The target was a leucine-rich repeat domain-containing protein from Segatella copri.

Target sequence: MWCSSLKYIFIPKSVICLNGNPFFKWDGKLECLSPNFIYEDDVLFTKDKSKIFAFRDKNTTSYVIPDYVTSIGERAFYYCSALRSIVIPDSVTSIGKCAFQFCSSLRSLVIPDSVTNIGTLLIVALWQKLSFQIV

Starting minibinder: SNELERLENKEDEYVKKGVKGDPEKYIQKFYKELERAKGSPLSPEERAFQRKNLEIQMKVRKRGLEAQ

Predicted starting complex, target first:
């Protein structure tokens, strides 16, 4: 878990792009100083809000992705383990690699017909539940 | 972590191969990879979920190719 000892991270003003979710294994406080992104209600977006880079509210049980979103980034919902329900709107065309990795409470995922680009999902929700049941 | 990376790579490989050829063959191969990682057979629920996971990915990749 990189940056696990830090309590605060700032995205500097000079940052213009991000590759995936660089905060996916970190649970500290994120602040965004860059005007090229929007960080709102624990969700990190592109400036136009068309792409979700990171959903960081780990206590959320249900989320409806807004219809201005066209892209769900790599590991965007990493370890959203309380999430039972997510709605992906028809505006979404792209879902990044491992976007829902460790969403252990999800039991279904509906991928809309609008999606034309999808990375590996590596959904381990049943895996974690079954390991618990066997022990 | 190495086991998760291995599964991720196999998932990607088998989805790609299923798009090009025999999807049932690669779904069955992925079950074996998951059983190896789990250490026991997959339940019917696990098999159904992972089949949908792979089939959705294959379907989406086919759509992306046809749109090019």
């Amino acid at each position: 878990m990189w940056c696990s000892s830090l309590k605060y991270i700032f995205i500097p003003k000079s940052v213009i792009c991000l590759n995936g979710n660089p905060f996916f294994k970190w649970d500290g406080k994120l602040e965004c100083l860059s005007p090229n992104f929007i960080y709102e209600d624990d969700v990190l977006f592109t400036k136009d809000k068309s792409k979700i880079f990171a959903f960081r509210d780990k206590n959320t049980t249900s989320y409806v992705i807004p219809d201005y979103v066209t892209s769900i980034g790599e590991r965007a919902f990493y370890y959203c383990s309380a999430l039972r329900s997510i709605v992906i709107p028809d505006s979404v065309t792209s879902i990044g690699k491992c976007a829902f990795q460790f969403c252990s409470s999800l039991r279904s995922l509906v991928i809309p017909d609008s999606v034309t680009n999808i990375g590996t999902l590596l959904i381990v929700a049943l895996w974690q539940k079954l390991s618990f049941q066997i022990v | 972590s190495n086991e998760l990376e291995r599964l991720e790579n196999k998932e990607d490989e088998y989805v790609k191969k299923g798009v090009k050829g025999d999807p049932e063959k690669y779904i069955q191969k992925f079950y074996k990879e998951l059983e190896r990682a789990k250490g026991s057979p997959l339940s019917p629920e696990e098999r159904a979920f992972q089949r949908k996971n792979l089939e959705i990915q294959m379907k989406v990749r086919k759509r992306g190719l046809e749109a090019q």

The structures and the effects of each substitution were computed predictions, not measurements.

The first design changed binder arginine 63 to lysine; the predicted effect was inconsequential, so the starting sequence remained the template. On helix 3, Arg63 had formed a salt bridge with target Asp113 and a hydrogen bond to the backbone of Val115. Lysine lost the salt bridge but hydrogen bonded to both backbones, apparently a fair trade.

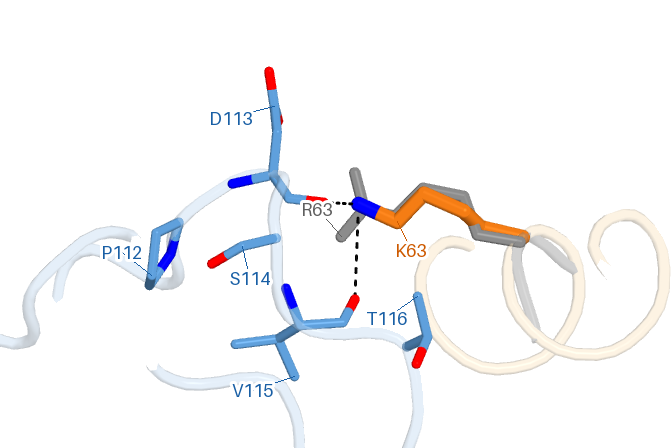
Arginine 63 to lysine near target Asp113 and Val115, with the old side chain gray, the new one orange and target residues blue. The close-ups each come from a single predicted structure, whose polar contacts are dashed; a bond that most other predictions lack is treated as absent in the text.

For predicted binding, glutamine 57 to glutamate was beneficial, and it became the template. Gln57, on helix 3, had rested against target Ile118, Thr120 and Leu121. Glutamate gave up Ile118, kept the other two and added a hydrogen bond to the Leu121 backbone. A carboxylate is a good acceptor for a backbone NH, which may explain the gain. Binder helix 1 also picked up contacts with target Leu130 and Gln133.

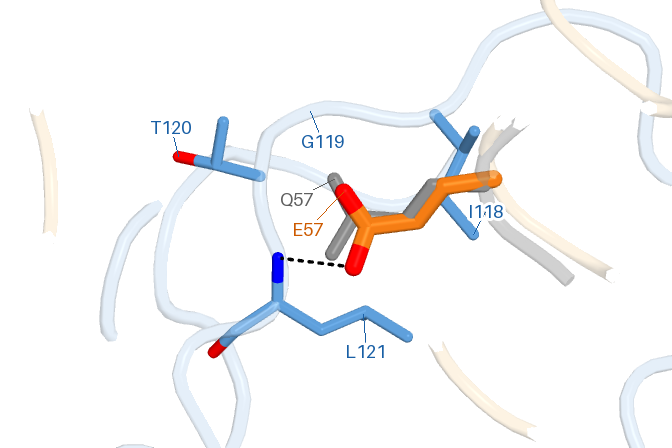
Glutamine 57 to glutamate beside target Ile118, Thr120 and Leu121.

With asparagine 2 to serine, leucine 4 to isoleucine and phenylalanine 49 to alanine, the next design was predicted to bind more weakly than the template. Position 2 lost a backbone hydrogen bond with target Gln133, and position 4 kept Phe102 but lost Leu130 and Gln133. On helix 3, Phe49 had covered target Leu106, Arg107, Ser108 and Ile123, while alanine held none of them. The binder moved on the target, though no one substitution could be blamed.

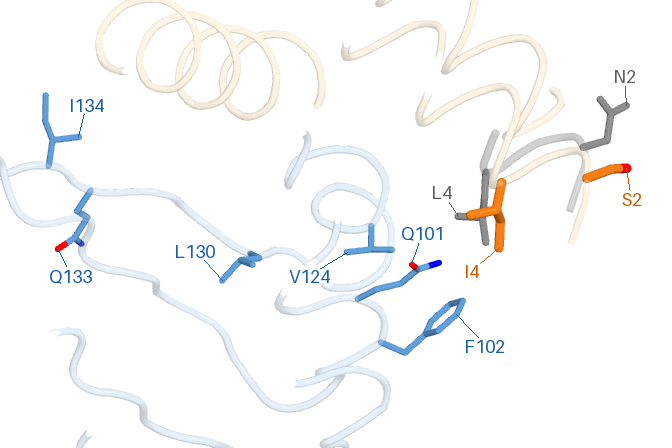
Leucine 4 to isoleucine and asparagine 2 to serine, with target Phe102, Leu130 and Gln133.

When lysine 59 went to valine, the design matched the template in predicted binding and was not kept. The helix 3 lysine's salt bridge with target Asp113 disappeared, but binder Arg63 formed one instead. One positive partner for that aspartate seemed to be enough.

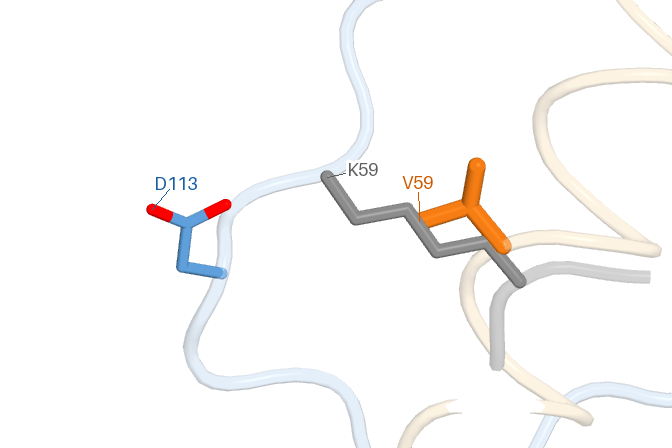
Lysine 59 to valine near target Asp113.

Glutamate 11 to tyrosine was tried with glutamine 50 to tryptophan; the predicted verdict was strongly detrimental. Glu11, on helix 1, had touched target Thr120 and hydrogen bonded to the Leu122 backbone, while Gln50, on helix 3, had bonded to the Ile123 backbone. The new design could not be placed reliably. Large rings may have been poor replacements for flexible polar groups reaching toward a backbone.

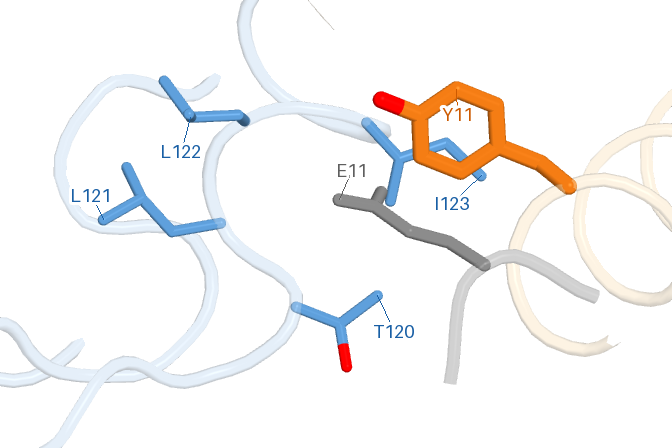
Glutamate 11 to tyrosine, with target Thr120 through Ile123.

As far as predicted binding went, aspartate 12 to glutamate, alanine 37 to valine and lysine 52 to arginine were beneficial together, and all entered the template. On helix 2, Ala37 had only grazed target Trp127, Lys129 and Leu130, whereas valine settled against Trp127 and Leu130. Glu12 touched target Thr120 less than aspartate had, and Arg52 lost the lysine's faint contact with Leu109. Better filling of a hydrophobic patch by valine was a plausible explanation, but it was not tested alone.

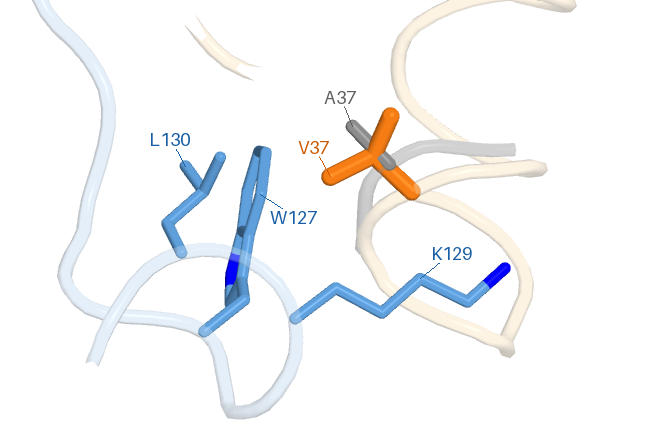
Alanine 37 to valine beside target Trp127, Lys129 and Leu130.

Against that template, the phenylalanine 49 to leucine design was predicted to bind more weakly. Leucine lost the ring's contacts with target Leu106, Arg107, Ser108 and Ile123 and merely brushed Leu130. The binder shifted, and its helix 1 lost contacts too. Since this was a lone substitution, it suggested that hydrophobicity was not enough here and that the broad, flat ring helped seat the binder.

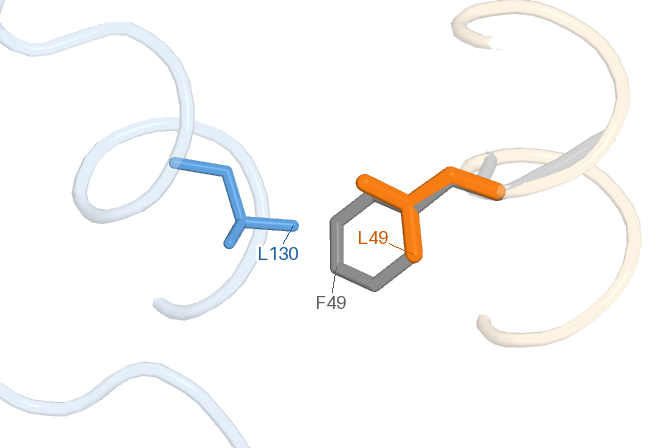
Phenylalanine 49 to leucine near target Leu130, with the old binder overlaid on the new pose.

Once glutamate 11 went to glutamine and tyrosine 31 to leucine, the template was outperformed in the prediction, and this design replaced it. Gln11 kept target Thr120, lay against Leu122 and moved its backbone hydrogen bond from Leu122 to Leu121. A neutral amide can both donate and accept, and may have suited those leucines better than a charge. Position 31, on helix 2, had no lasting target contact either way, though an indirect effect remained possible. Binder Phe30 also reached target Leu122, and Arg52 bonded to the Leu109 backbone.

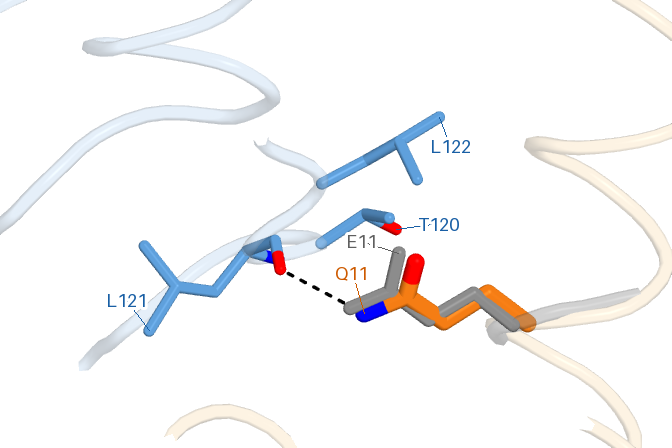
Glutamate 11 to glutamine beside target Thr120, Leu121 and Leu122.

The following design combined glutamate 3 to glycine with glutamate 57 to leucine; the predicted effect was severely detrimental. Gly3 kept just a trace of the contact with target Leu130, and glycine also tends to loosen a helix. Leu57 touched Ile118 but lost Thr120 and Leu121, including the backbone hydrogen bond that a hydrocarbon side chain cannot make. Either change could have contributed.

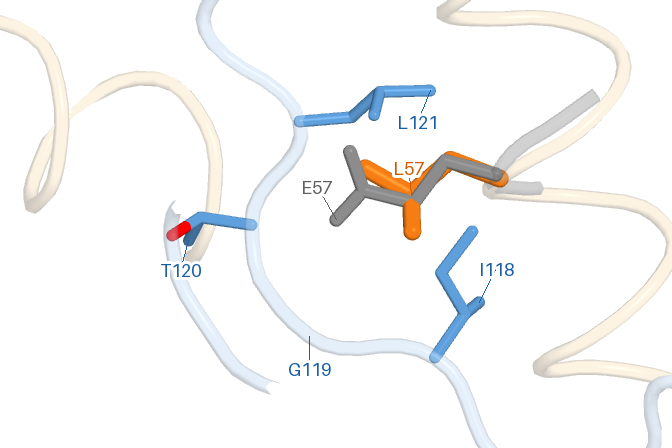
Glutamate 57 to leucine, with target Ile118, Thr120 and Leu121.

For predicted binding, asparagine 9 to aspartate with phenylalanine 30 to methionine was beneficial, and both were carried forward. Position 9, on helix 1, made no stable target contact before or after, and Met30, on helix 2, lost the contact with target Leu122. Binder Leu7 traded Leu122 for Leu130, and Asn2 rested against Gln133. These contacts did not clearly explain the gain.

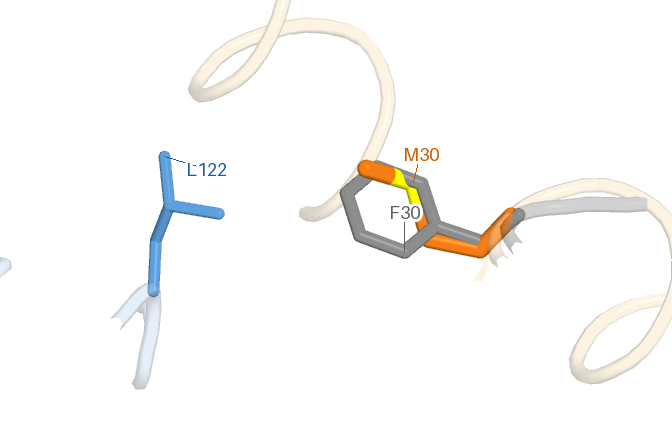
Phenylalanine 30 to methionine near target Leu122.

A design with glutamate 3 to threonine, leucine 7 to arginine and valine 37 to phenylalanine was expected to bind far more weakly than the template. Glu3 had made a backbone hydrogen bond with target Gln133, Leu7 had touched Leu130, and Val37 had touched Trp127 and Leu130. No dependable binding position emerged. A charge and a bulky ring both arrived beside Leu130, and either might have disrupted that hydrophobic cluster.

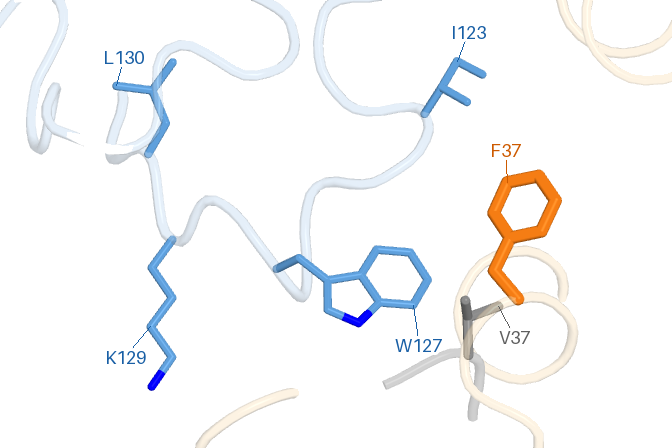
Valine 37 to phenylalanine, with target Trp127, Lys129 and Leu130.

After glutamate 12 to leucine and glutamate 57 to alanine, the template remained much the better predicted binder. Glu12 had by then been hydrogen bonding to target Thr120, which leucine only skimmed. Ala57 lost Thr120 and Leu121 and scarcely reached Ile118. Removing two hydrogen bonds from the same target loop probably accounted for the drop, in unknown shares.

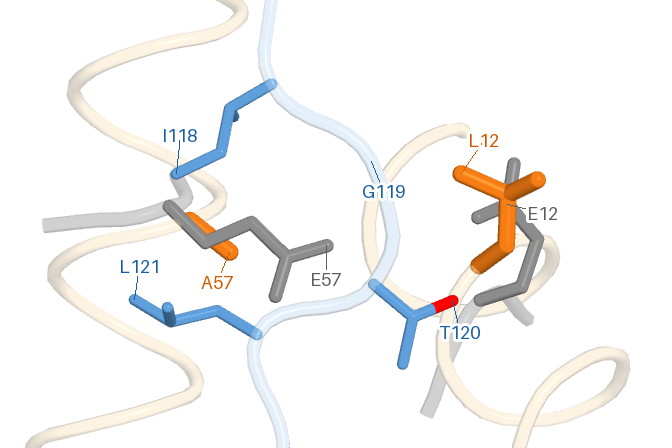
Glutamate 57 to alanine and glutamate 12 to leucine, with target Ile118 through Leu121.

Leucine 4 to isoleucine was paired with phenylalanine 49 to leucine; the predicted verdict was heavily detrimental. Leu4 had sat against target Phe102, but isoleucine only grazed it and Ile123. Leu49 left the ring's site for Lys129 and Ser131 as the binder repositioned. This agreed with the earlier losses at position 49, while leaving the isoleucine's share unclear.

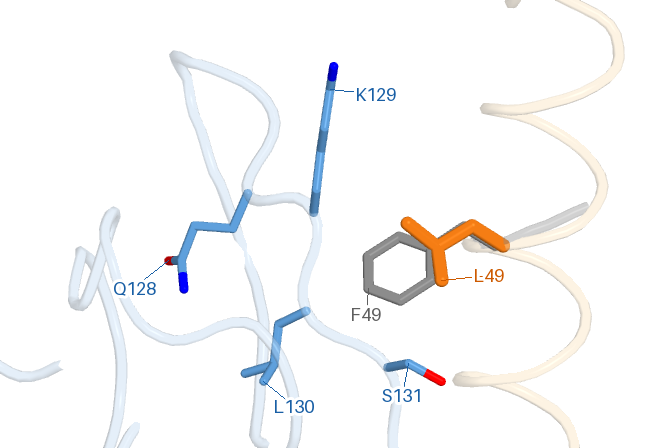
Phenylalanine 49 to leucine near target Lys129 and Ser131, with the old binder overlaid on the new pose.

As for leucine 7 to aspartate, it was very detrimental to predicted binding. The helix 1 leucine had rested against target Leu130, and with aspartate the complex could not be modelled with confidence. Burying a short, charged side chain against a leucine is costly, so this position appeared to need a nonpolar residue, in line with the arginine design.

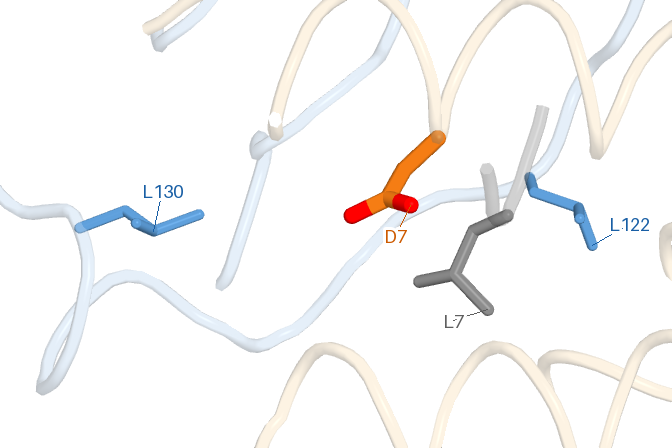
Leucine 7 to aspartate near target Leu122 and Leu130.

The design carrying glutamate 12 to glycine, leucine 34 to glutamine and glutamate 57 to isoleucine was predicted to bind far more weakly than the template. It removed the side chains that hydrogen bonded to target Thr120 and Leu121, and put a polar group where helix 2 had met Trp127. With no trustworthy placement, the three effects could not be separated.

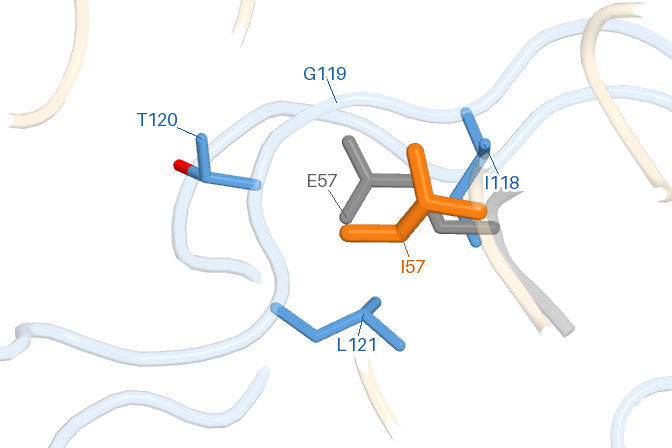
Glutamate 57 to isoleucine, with target Ile118 through Leu121.

With leucine 42 to isoleucine and glutamine 50 to glutamate, the template again stayed far ahead in predicted binding. Leu42, in a binder loop, had touched target Trp127, and isoleucine did not. Glu50 extended its backbone hydrogen bonding from Ile123 to Val124 and Ala125, yet binder Asn2, Leu7 and Glu8 lost contacts with target Gln133, Leu130 and Lys97. The extra local bonds apparently did not make up for the losses elsewhere.

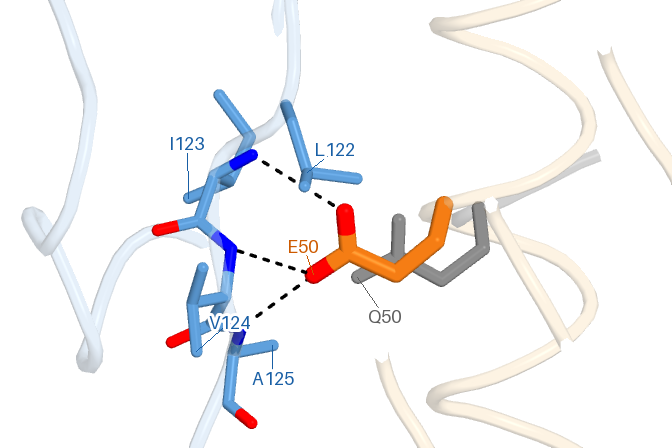
Glutamine 50 to glutamate beside target Ile123, Val124 and Ala125.

Glutamine 11 to arginine was tested with asparagine 53 to tryptophan; the predicted result was strongly detrimental. Gln11 had touched target Thr120 and Leu122 and bonded to the Leu121 backbone, while Asn53, on helix 3, had lain against Leu121. The binder's position became uncertain, perhaps because the larger side chains crowded that loop.

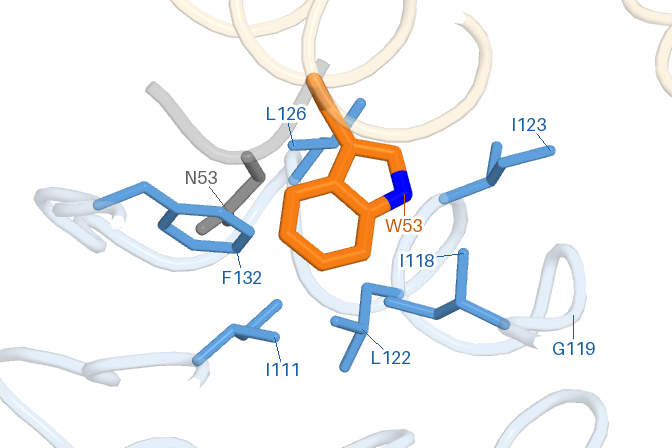
Asparagine 53 to tryptophan, with target Ile111, Ile118, Leu122 and Ile123.

The best design was therefore the template completed by Asp9 and Met30, which also carried Gln11, Glu12, Leu31, Val37, Arg52 and Glu57. It had a confidently modelled interface and far better predicted binding than the start.

Final sequence: SNELERLEDKQEEYVKKGVKGDPEKYIQKMLKELERVKGSPLSPEERAFQRRNLEIEMKVRKRGLEAQ

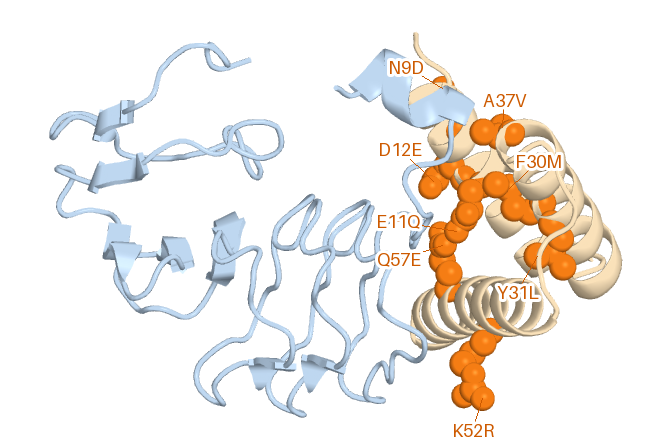
The final complex, with the target pale blue, the binder pale orange and side chains that differ from the start as orange spheres.

The predictions favored flexible polar side chains along target Thr120 to Ile123: binder Glu57, the best supported, along with Gln11, Glu12 and Gln50. They also favored an aromatic ring at binder position 49, against target Leu106 to Ser108 and Ile123, and medium-sized hydrophobic residues at 7, 34, 37 and 42, around target Trp127 and Leu130. Binder Leu4 met target Phe102, and a positive residue at 63 served Asp113, with Lys59 dispensable. Binder Glu8, paired with target Arg75 and Lys97, and the hydrophobic Ile56 and Val60 also contributed contacts but were never varied.

The clearest things to avoid were a charge at binder position 7 and a smaller, nonaromatic residue at 49. Nonpolar residues at 12 or 57 and bulky ones at 11, 37, 50 or 53 were also disfavored, although that evidence came only from combined substitutions.